Engineer: How can a binder bury aromatic rings and prolines without stranding the arginines among them? That is the problem posed by this site on an SgcJ/EcaC family oxidoreductase from an uncultured Sphingomonas species.

The target: MTIVSFRLGGGLTALVVAMLWAAAPARSGQAGEDAALMRLVDSFTKAQRDYDPVALTELTTPDYLEVSPIGDIDTREEMVSFYAPEKKRVSPALTVSERLIRRNGNDAVIVVKLGFTAPGPNGTTRAVAMRASFVARHTGRTWRLAAVHYTPVRSQGS

The starting nanobody: QVQLVESGGGPVEAGGSLRLSCAASGRTISNADFAWFRQAPGKEREFLSVLLVVFGLTSIADSVKGRFTMSRDPAKITVYLQMNGLKPEDTAVYYCAANTDMKNPVINLLDNLEDWGQGTQVTVSS

Structure prediction before any mutation:
Amino acid sequence: MTIVSFRLGGGLTALVVAMLWAAAPARSGQAGEDAALMRLVDSFTKAQRDYDPVALTELTTPDYLEVSPIGDIDTREEMVSFYAPEKKRVSPALTVSERLIRRNGNDAVIVVKLGFTAPGPNGTTRAVAMRASFVARHTGRTWRLAAVHYTPVRSQGS
Amino acid sequence: QVQLVESGGGPVEAGGSLRLSCAASGRTISNADFAWFRQAPGKEREFLSVLLVVFGLTSIADSVKGRFTMSRDPAKITVYLQMNGLKPEDTAVYYCAANTDMKNPVINLLDNLEDWGQGTQVTVSS
């Protein structure tokens, strides 16, 4: 940006501010933070599918809370216990879509749609989904999940 | 642990009706998904119906659609299979099954049915 100024007699300054659009520096790291948040969500869902309690612990804060699909409130310890390797279940293919991120300082909310299959008529399958809302906290080094809430996506009509 | 007990089977004449019940006890069963299956002699187990309680969805197999209806009593831990217009080919042992693990948000019910009843015999005479 170049500022040109000149003085007129009588003490009145006609400042022609040709505000050159200095490109404001791109908000550094915003795209990188959004990518880190999506990697956090992807790692968490992978750890659930793999029944990996060590990863689930590392991806969450000590004060983590979860609202389950049935409305229970579970602590980190309780959530991790659901994924003990001996409890491993068959996981359907998972599609993650409809991603929304809202960041405010060291806090973020990530919303996704978790799509998968359930039993349908004729011994076929039907598409179903969970809406997942994640609360993430930046701990000075990395993002971790502080909360997750699941809501079933109701059917899209008859 | 969840225990499932089917009842309401027995002999019936063709064209008749039966209502099967599946009573559940143990943990909170009202938060479970339920399915009905049958197995005729010498045949593989056949899916009949499912109730996906979290999603509020019900499915029924085309082979019995219009004749069989699945329902749940919201005041009791009981699911039903109403069977109308029964035919000799409906002769089978009928099973109730459930999945009560509602903590994992992403699970396929039919690959994860862990609790089964002992079955109830239905015999349809001509």

Analyst: Every structure and outcome here is a model's prediction, plausible but unverified by measurement. Numbering is sequential along each chain, without antibody conventions.

Engineer: In the binder, is F55Y+N112L a stronger design?

Analyst: No, it is predicted to be weaker. In CDR2, Tyr55 loses Phe55's contacts with target Phe116 and Ala129, perhaps because its hydroxyl suits that oily patch poorly. In CDR3, Leu112 cannot make Asn112's hydrogen bond to the backbone of target Val90.

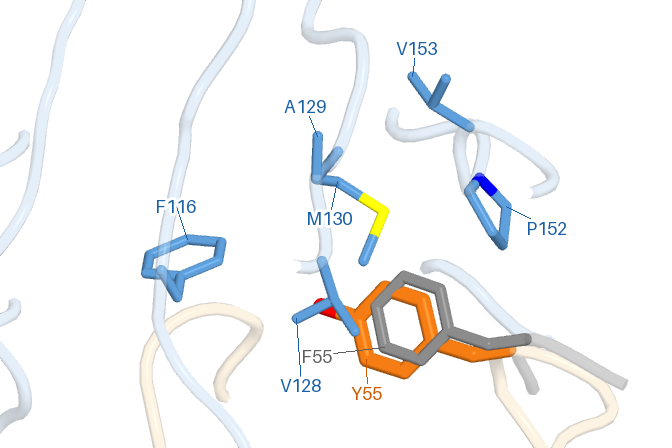
F55Y near target Phe116, Val128 and Met130, with the old side chain gray, the new orange and the target blue. Here and below, any dashes link polar atoms that lie close in one sampled model; the text goes by what most predictions agree on, which may be fewer bonds.

Engineer: Does T58D+P105E strengthen or weaken binding?

Analyst: It is predicted to weaken it greatly, leaving no reliable placement. The binder's Thr58 backbone bonds to target Arg126, and its Pro105, in CDR3, rests against target Tyr150, where a charge may be costly to bury.

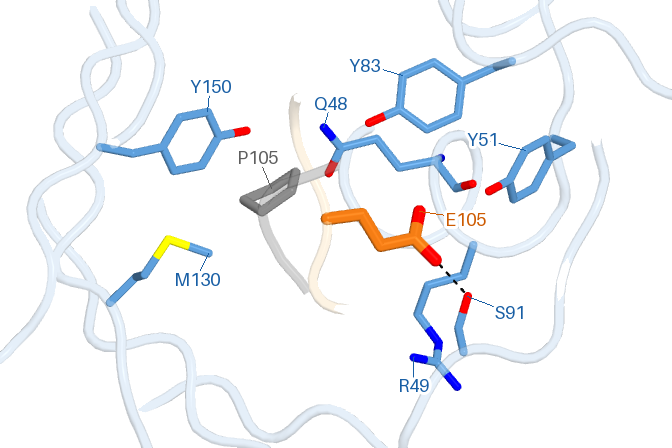
P105E near target Met130 and Tyr150.

Engineer: Is L57V+S59R+N104S+L109P poorer than the working design?

Analyst: Yes, far poorer in prediction, with its position uncertain. The original residues touch target Arg126, Pro121, Tyr51 and Pro119. Arg59 might repel target Arg126, Ser59's hydrogen-bond partner.

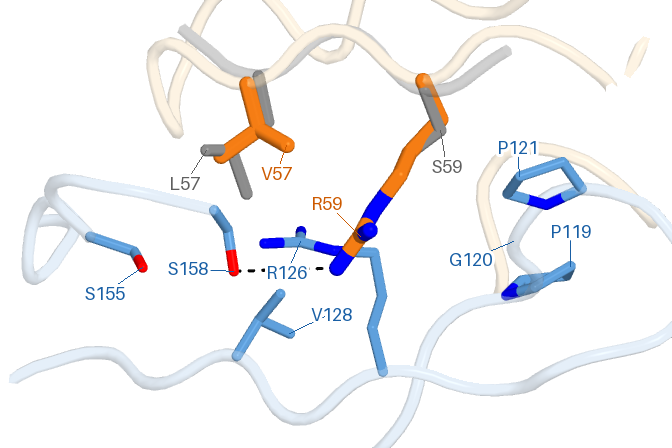
S59R and L57V near target Pro121 and Arg126.

Engineer: Is L52Y+V106A+N108T+L110I a stronger binder?

Analyst: No, it is expected to bind about as well. Tyr52 adds target Ala118 and a hydrogen bond to Pro119's backbone. Thr108 shifts from target Pro92 to Pro119, which Ile110 still touches. Ala106 keeps only Phe116 of the target's hydrophobic pocket, so gains and losses may cancel. The starting design stays.

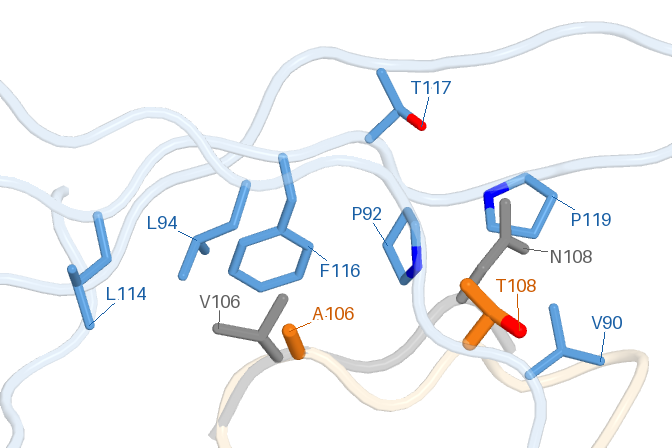
V106A and N108T near target Leu94, Phe116 and Pro119.

Engineer: Which way does N31V+L52W+V54I+N108T move binding?

Analyst: It is predicted to strengthen it, and this becomes the working design. Leu52 touches only target Pro119, whereas Trp52's broad ring also covers Ala118, Gly120 and Arg126. Thr108 leaves target Pro92 for Phe116, Ala118 and Pro119. Ile54 keeps target Pro152, while Val31, in CDR1, releases target Ile70. Fuller coverage around Pro119 plausibly helps, though the credit belongs to the set.

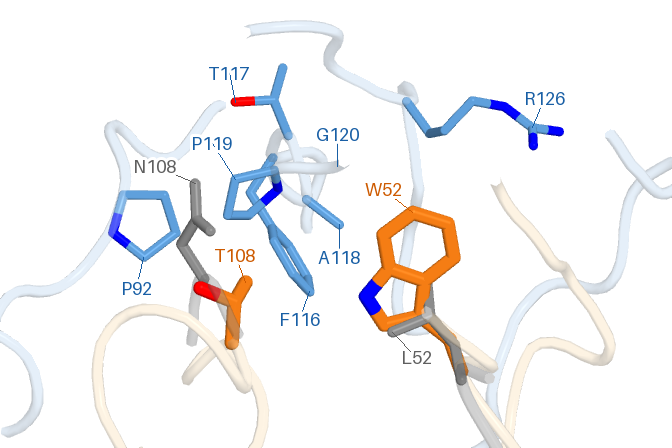
N108T and L52W near target Phe116, Ala118 and Pro119.

Engineer: Is S59D+P105V a poorer binder?

Analyst: Yes, the model makes it much poorer. Asp59 gains a salt bridge to target Arg126, but Val105 loses proline's fit against target Pro69, Met130 and Tyr150. The charge pair seemingly cannot make up for lost packing.

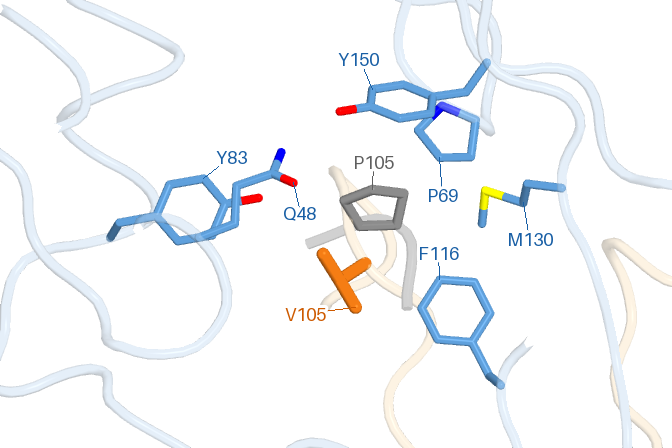
P105V near target Pro69, Met130 and Tyr150.

Engineer: Does I54V+N104I+T108N+N112G bind more strongly?

Analyst: No, far more weakly, by prediction. Ile104 cannot make Asn104's hydrogen bond to target Tyr51, and Asn108 gives up threonine's packing around target Ala118. Val54's added contact with target Pro69 and Gly112's backbone bond to target Arg89 apparently fall short.

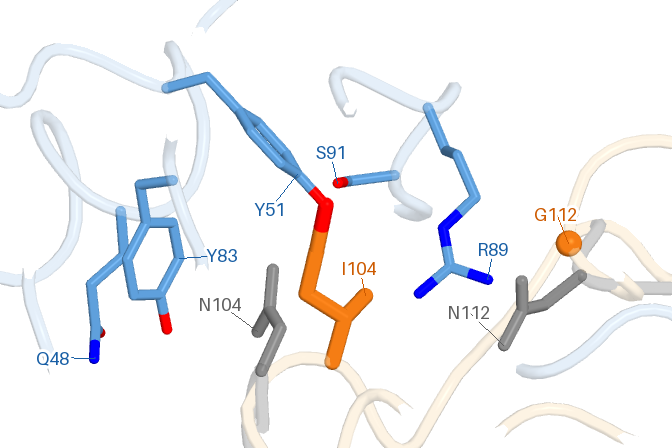
N104I and N112G near target Tyr51 and Arg89.

Engineer: Does G56K+P105E+I107D+E114T help or hurt?

Analyst: It is predicted to hurt badly, and no dependable pose emerges. Lys56 puts positive charge near target Arg154, Glu105 brings charge to a nonpolar patch, and the other replacements alter neighbors of target Arg89. Any could contribute.

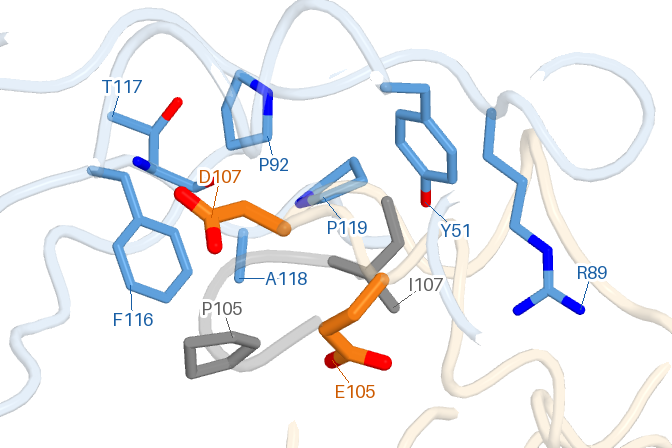
P105E and I107D laid onto the working design's pose, near target Tyr51, Arg89 and Phe116.

Engineer: Does S30Q+W52F+P105A+D111S fall below the working design?

Analyst: Yes, far below in computed binding. Phe52 holds none of tryptophan's contacts, and Ala105 keeps only target Tyr150. Gln30 and Ser111 merely graze target Ile70 and Val90. The smaller side chains probably leave gaps.

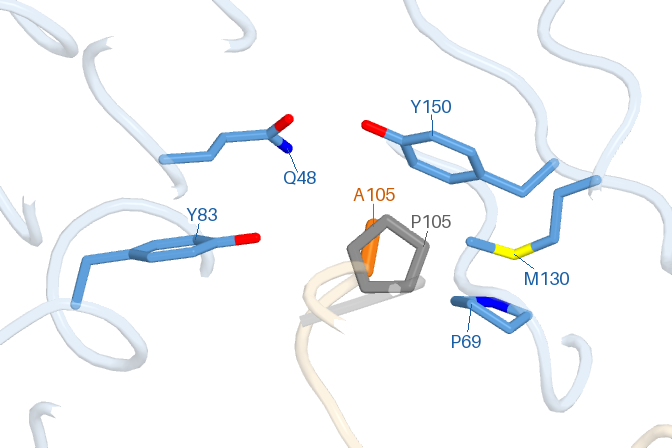
P105A near target Pro69, Met130 and Tyr150.

Engineer: Is G56N+P105Y stronger?

Analyst: No, it is modelled as weaker. Asn56 finds no lasting partner. Tyr105 keeps target Pro69 and Met130 but trades Tyr150 for Ser68, suggesting that a larger ring cannot reproduce proline's fit.

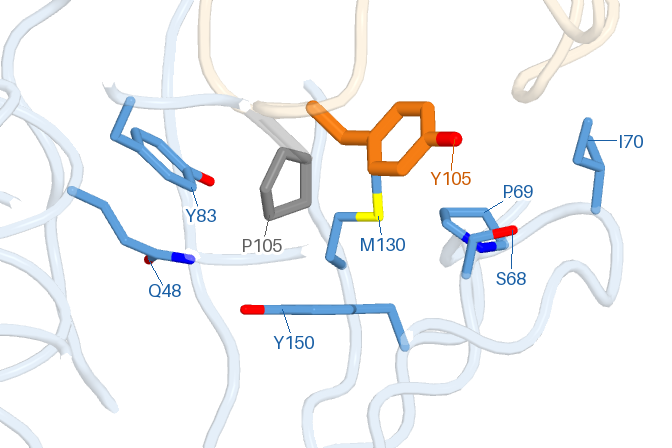
P105Y near target Ser68, Pro69 and Tyr150.

Engineer: Does I29V+W52R+I107P+N112D strengthen or weaken binding?

Analyst: It is predicted to weaken it sharply. Arg52 abandons the target's Pro119 stretch, perhaps repelled by Arg126. Pro107 moves from target Arg89 to Pro92, Phe116 and Val128. Asp112 stays beside target Arg89, and position 29 remains outside the interface.

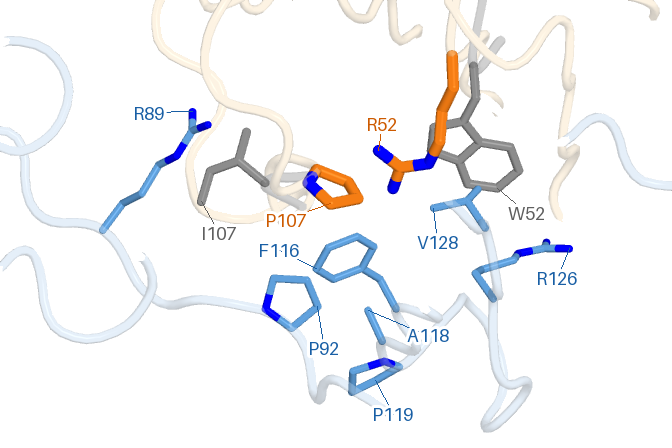
I107P and W52R near target Arg89, Pro119 and Arg126.

Engineer: Is I54E+L57N+D111V+N112Q a poorer binder?

Analyst: Yes, far poorer as computed, with no trustworthy docking. Ile54 and Leu57 offer hydrocarbon to target Pro152 and Arg126, which polar replacements probably match badly. The others alter contacts with target Val90 and Arg89.

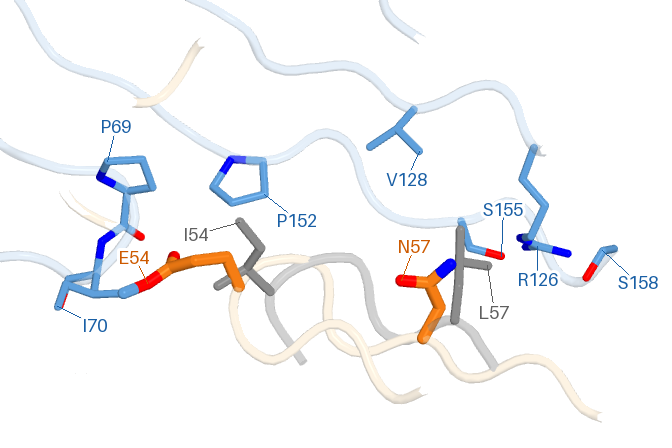
I54E and L57N near target Arg126 and Pro152.

Engineer: Is I54V+V106Q a stronger binder?

Analyst: No, the prediction is weaker. Val54 keeps target Pro152. Gln106 loses target Phe116 and hydrogen-bonds to the target's Gln48, Arg49 and Thr45 backbone. Such bonds may only replace ones to water while the pocket goes underfilled.

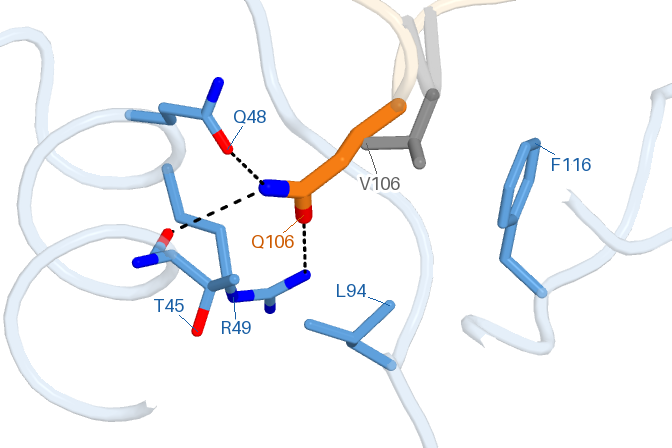
V106Q near target Thr45, Gln48 and Arg49.

Engineer: Does I54V+T108P raise or lower affinity?

Analyst: It is expected to lower it greatly. Val54 adds target Pro69, but Pro108 exchanges target Phe116, Ala118 and Pro119 for Pro92. Proline's constrained backbone may redirect CDR3.

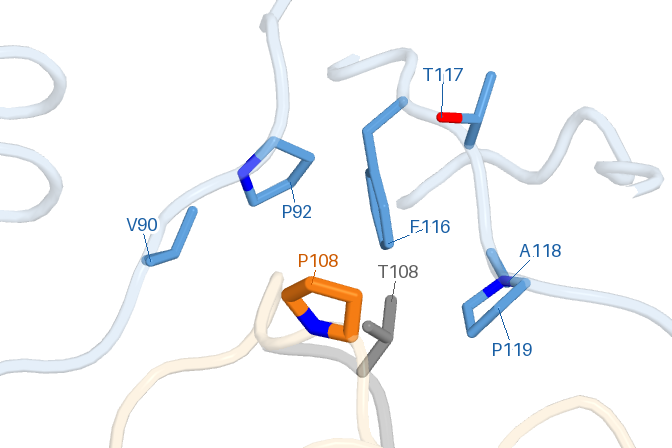
T108P near target Pro92, Phe116 and Pro119.

Engineer: Is I54F+L110Q poorer than the working design?

Analyst: Yes, much poorer in the model, which cannot place it confidently. Phe54 may crowd the space Ile54 fills beside target Pro152, while Gln110 substitutes an amide for leucine's hydrocarbon against target Pro119.

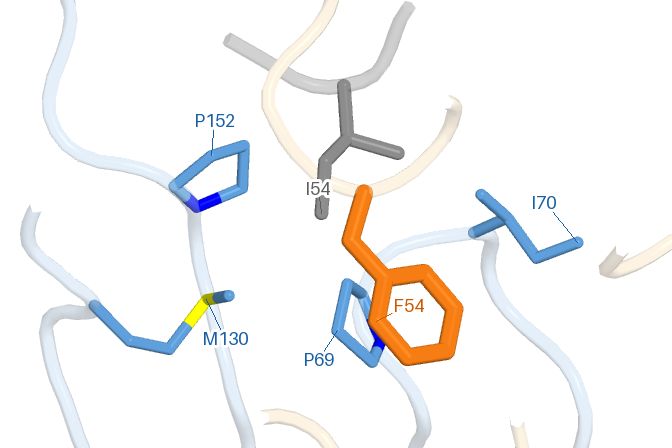
I54F near target Pro69 and Pro152.

Engineer: Does F55A+P105F+V106F+I107E bind more strongly?

Analyst: No, it is predicted to be far weaker, without a settled pose. Ala55 removes a ring lying across target Val128, Met130 and Pro152, while neighboring CDR3 contacts with target Tyr150, Phe116 and Arg89 all change. The individual effects cannot be separated.

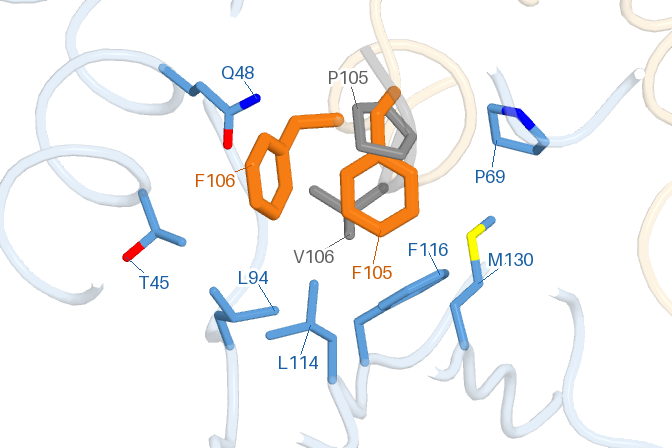
P105F and V106F near target Leu94, Phe116 and Met130.

Engineer: Does M102Y+V106F strengthen or weaken binding?

Analyst: It is predicted to strengthen it greatly, and both replacements are kept. In CDR3, Met102 only brushes the target, whereas Tyr102 lies against its Pro69 and Ile70. Val106 reaches target Leu94 and Phe116, and Phe106 adds Pro92, Leu114 and Met130, apparently filling the pocket. Neither is isolated, but Phe106 also appears in the previous step, suggesting that the accompanying replacements drive that loss.

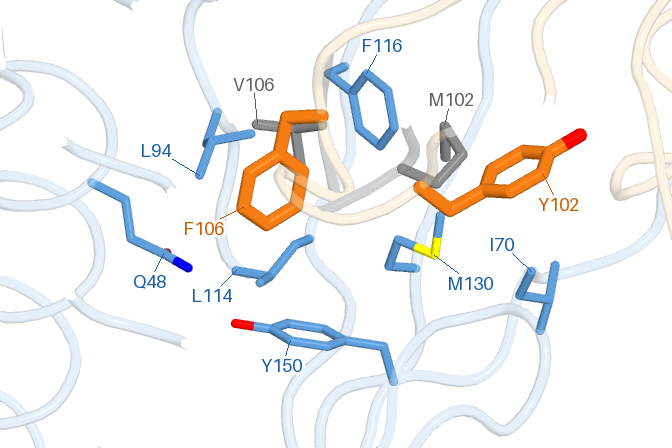
V106F and M102Y near target Ile70, Leu114 and Phe116.

Engineer: Which design is best overall?

Analyst: This one, carrying N31V+L52W+V54I+M102Y+V106F+N108T. It has a confidently modelled interface and is predicted to bind far better than the start.

Its sequence: QVQLVESGGGPVEAGGSLRLSCAASGRTISVADFAWFRQAPGKEREFLSVLWVIFGLTSIADSVKGRFTMSRDPAKITVYLQMNGLKPEDTAVYYCAANTDYKNPFITLLDNLEDWGQGTQVTVSS

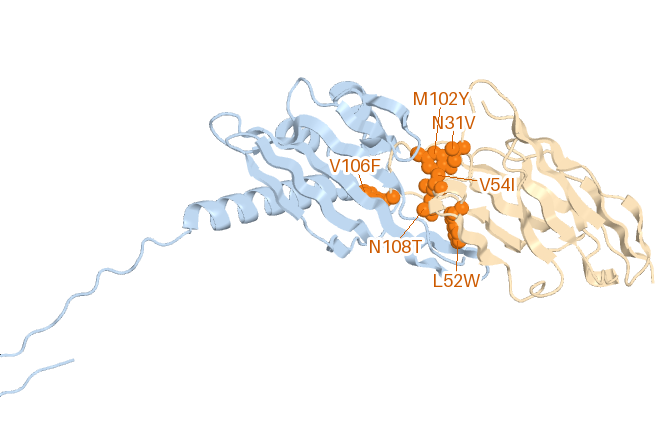
The final complex, with the target pale blue, the binder pale orange and the replaced side chains as orange spheres.

Engineer: What does this target want from a binder?

Analyst: The predictions favor closely fitted nonpolar surfaces. In CDR3, that means Phe106 in the target pocket around Leu94, Leu114 and Phe116, Tyr102 against target Pro69 and Ile70, and compact Pro105 against target Tyr150. In CDR2, it means Phe55 over target Val128 and Met130, Ile54 beside target Pro152, and broad Trp52 on the target's Pro119 stretch, supported by CDR3's Thr108 and Leu110. Polar groups fit where they have partners, as binder Asn104 has in target Tyr51 and binder Glu114 in target Arg89.

The predictions disfavor replacing binder Pro105, burying charge, placing positive side chains near target arginines, and trading packing for polar bonds. Because replacements come in groups, these preferences remain inferences.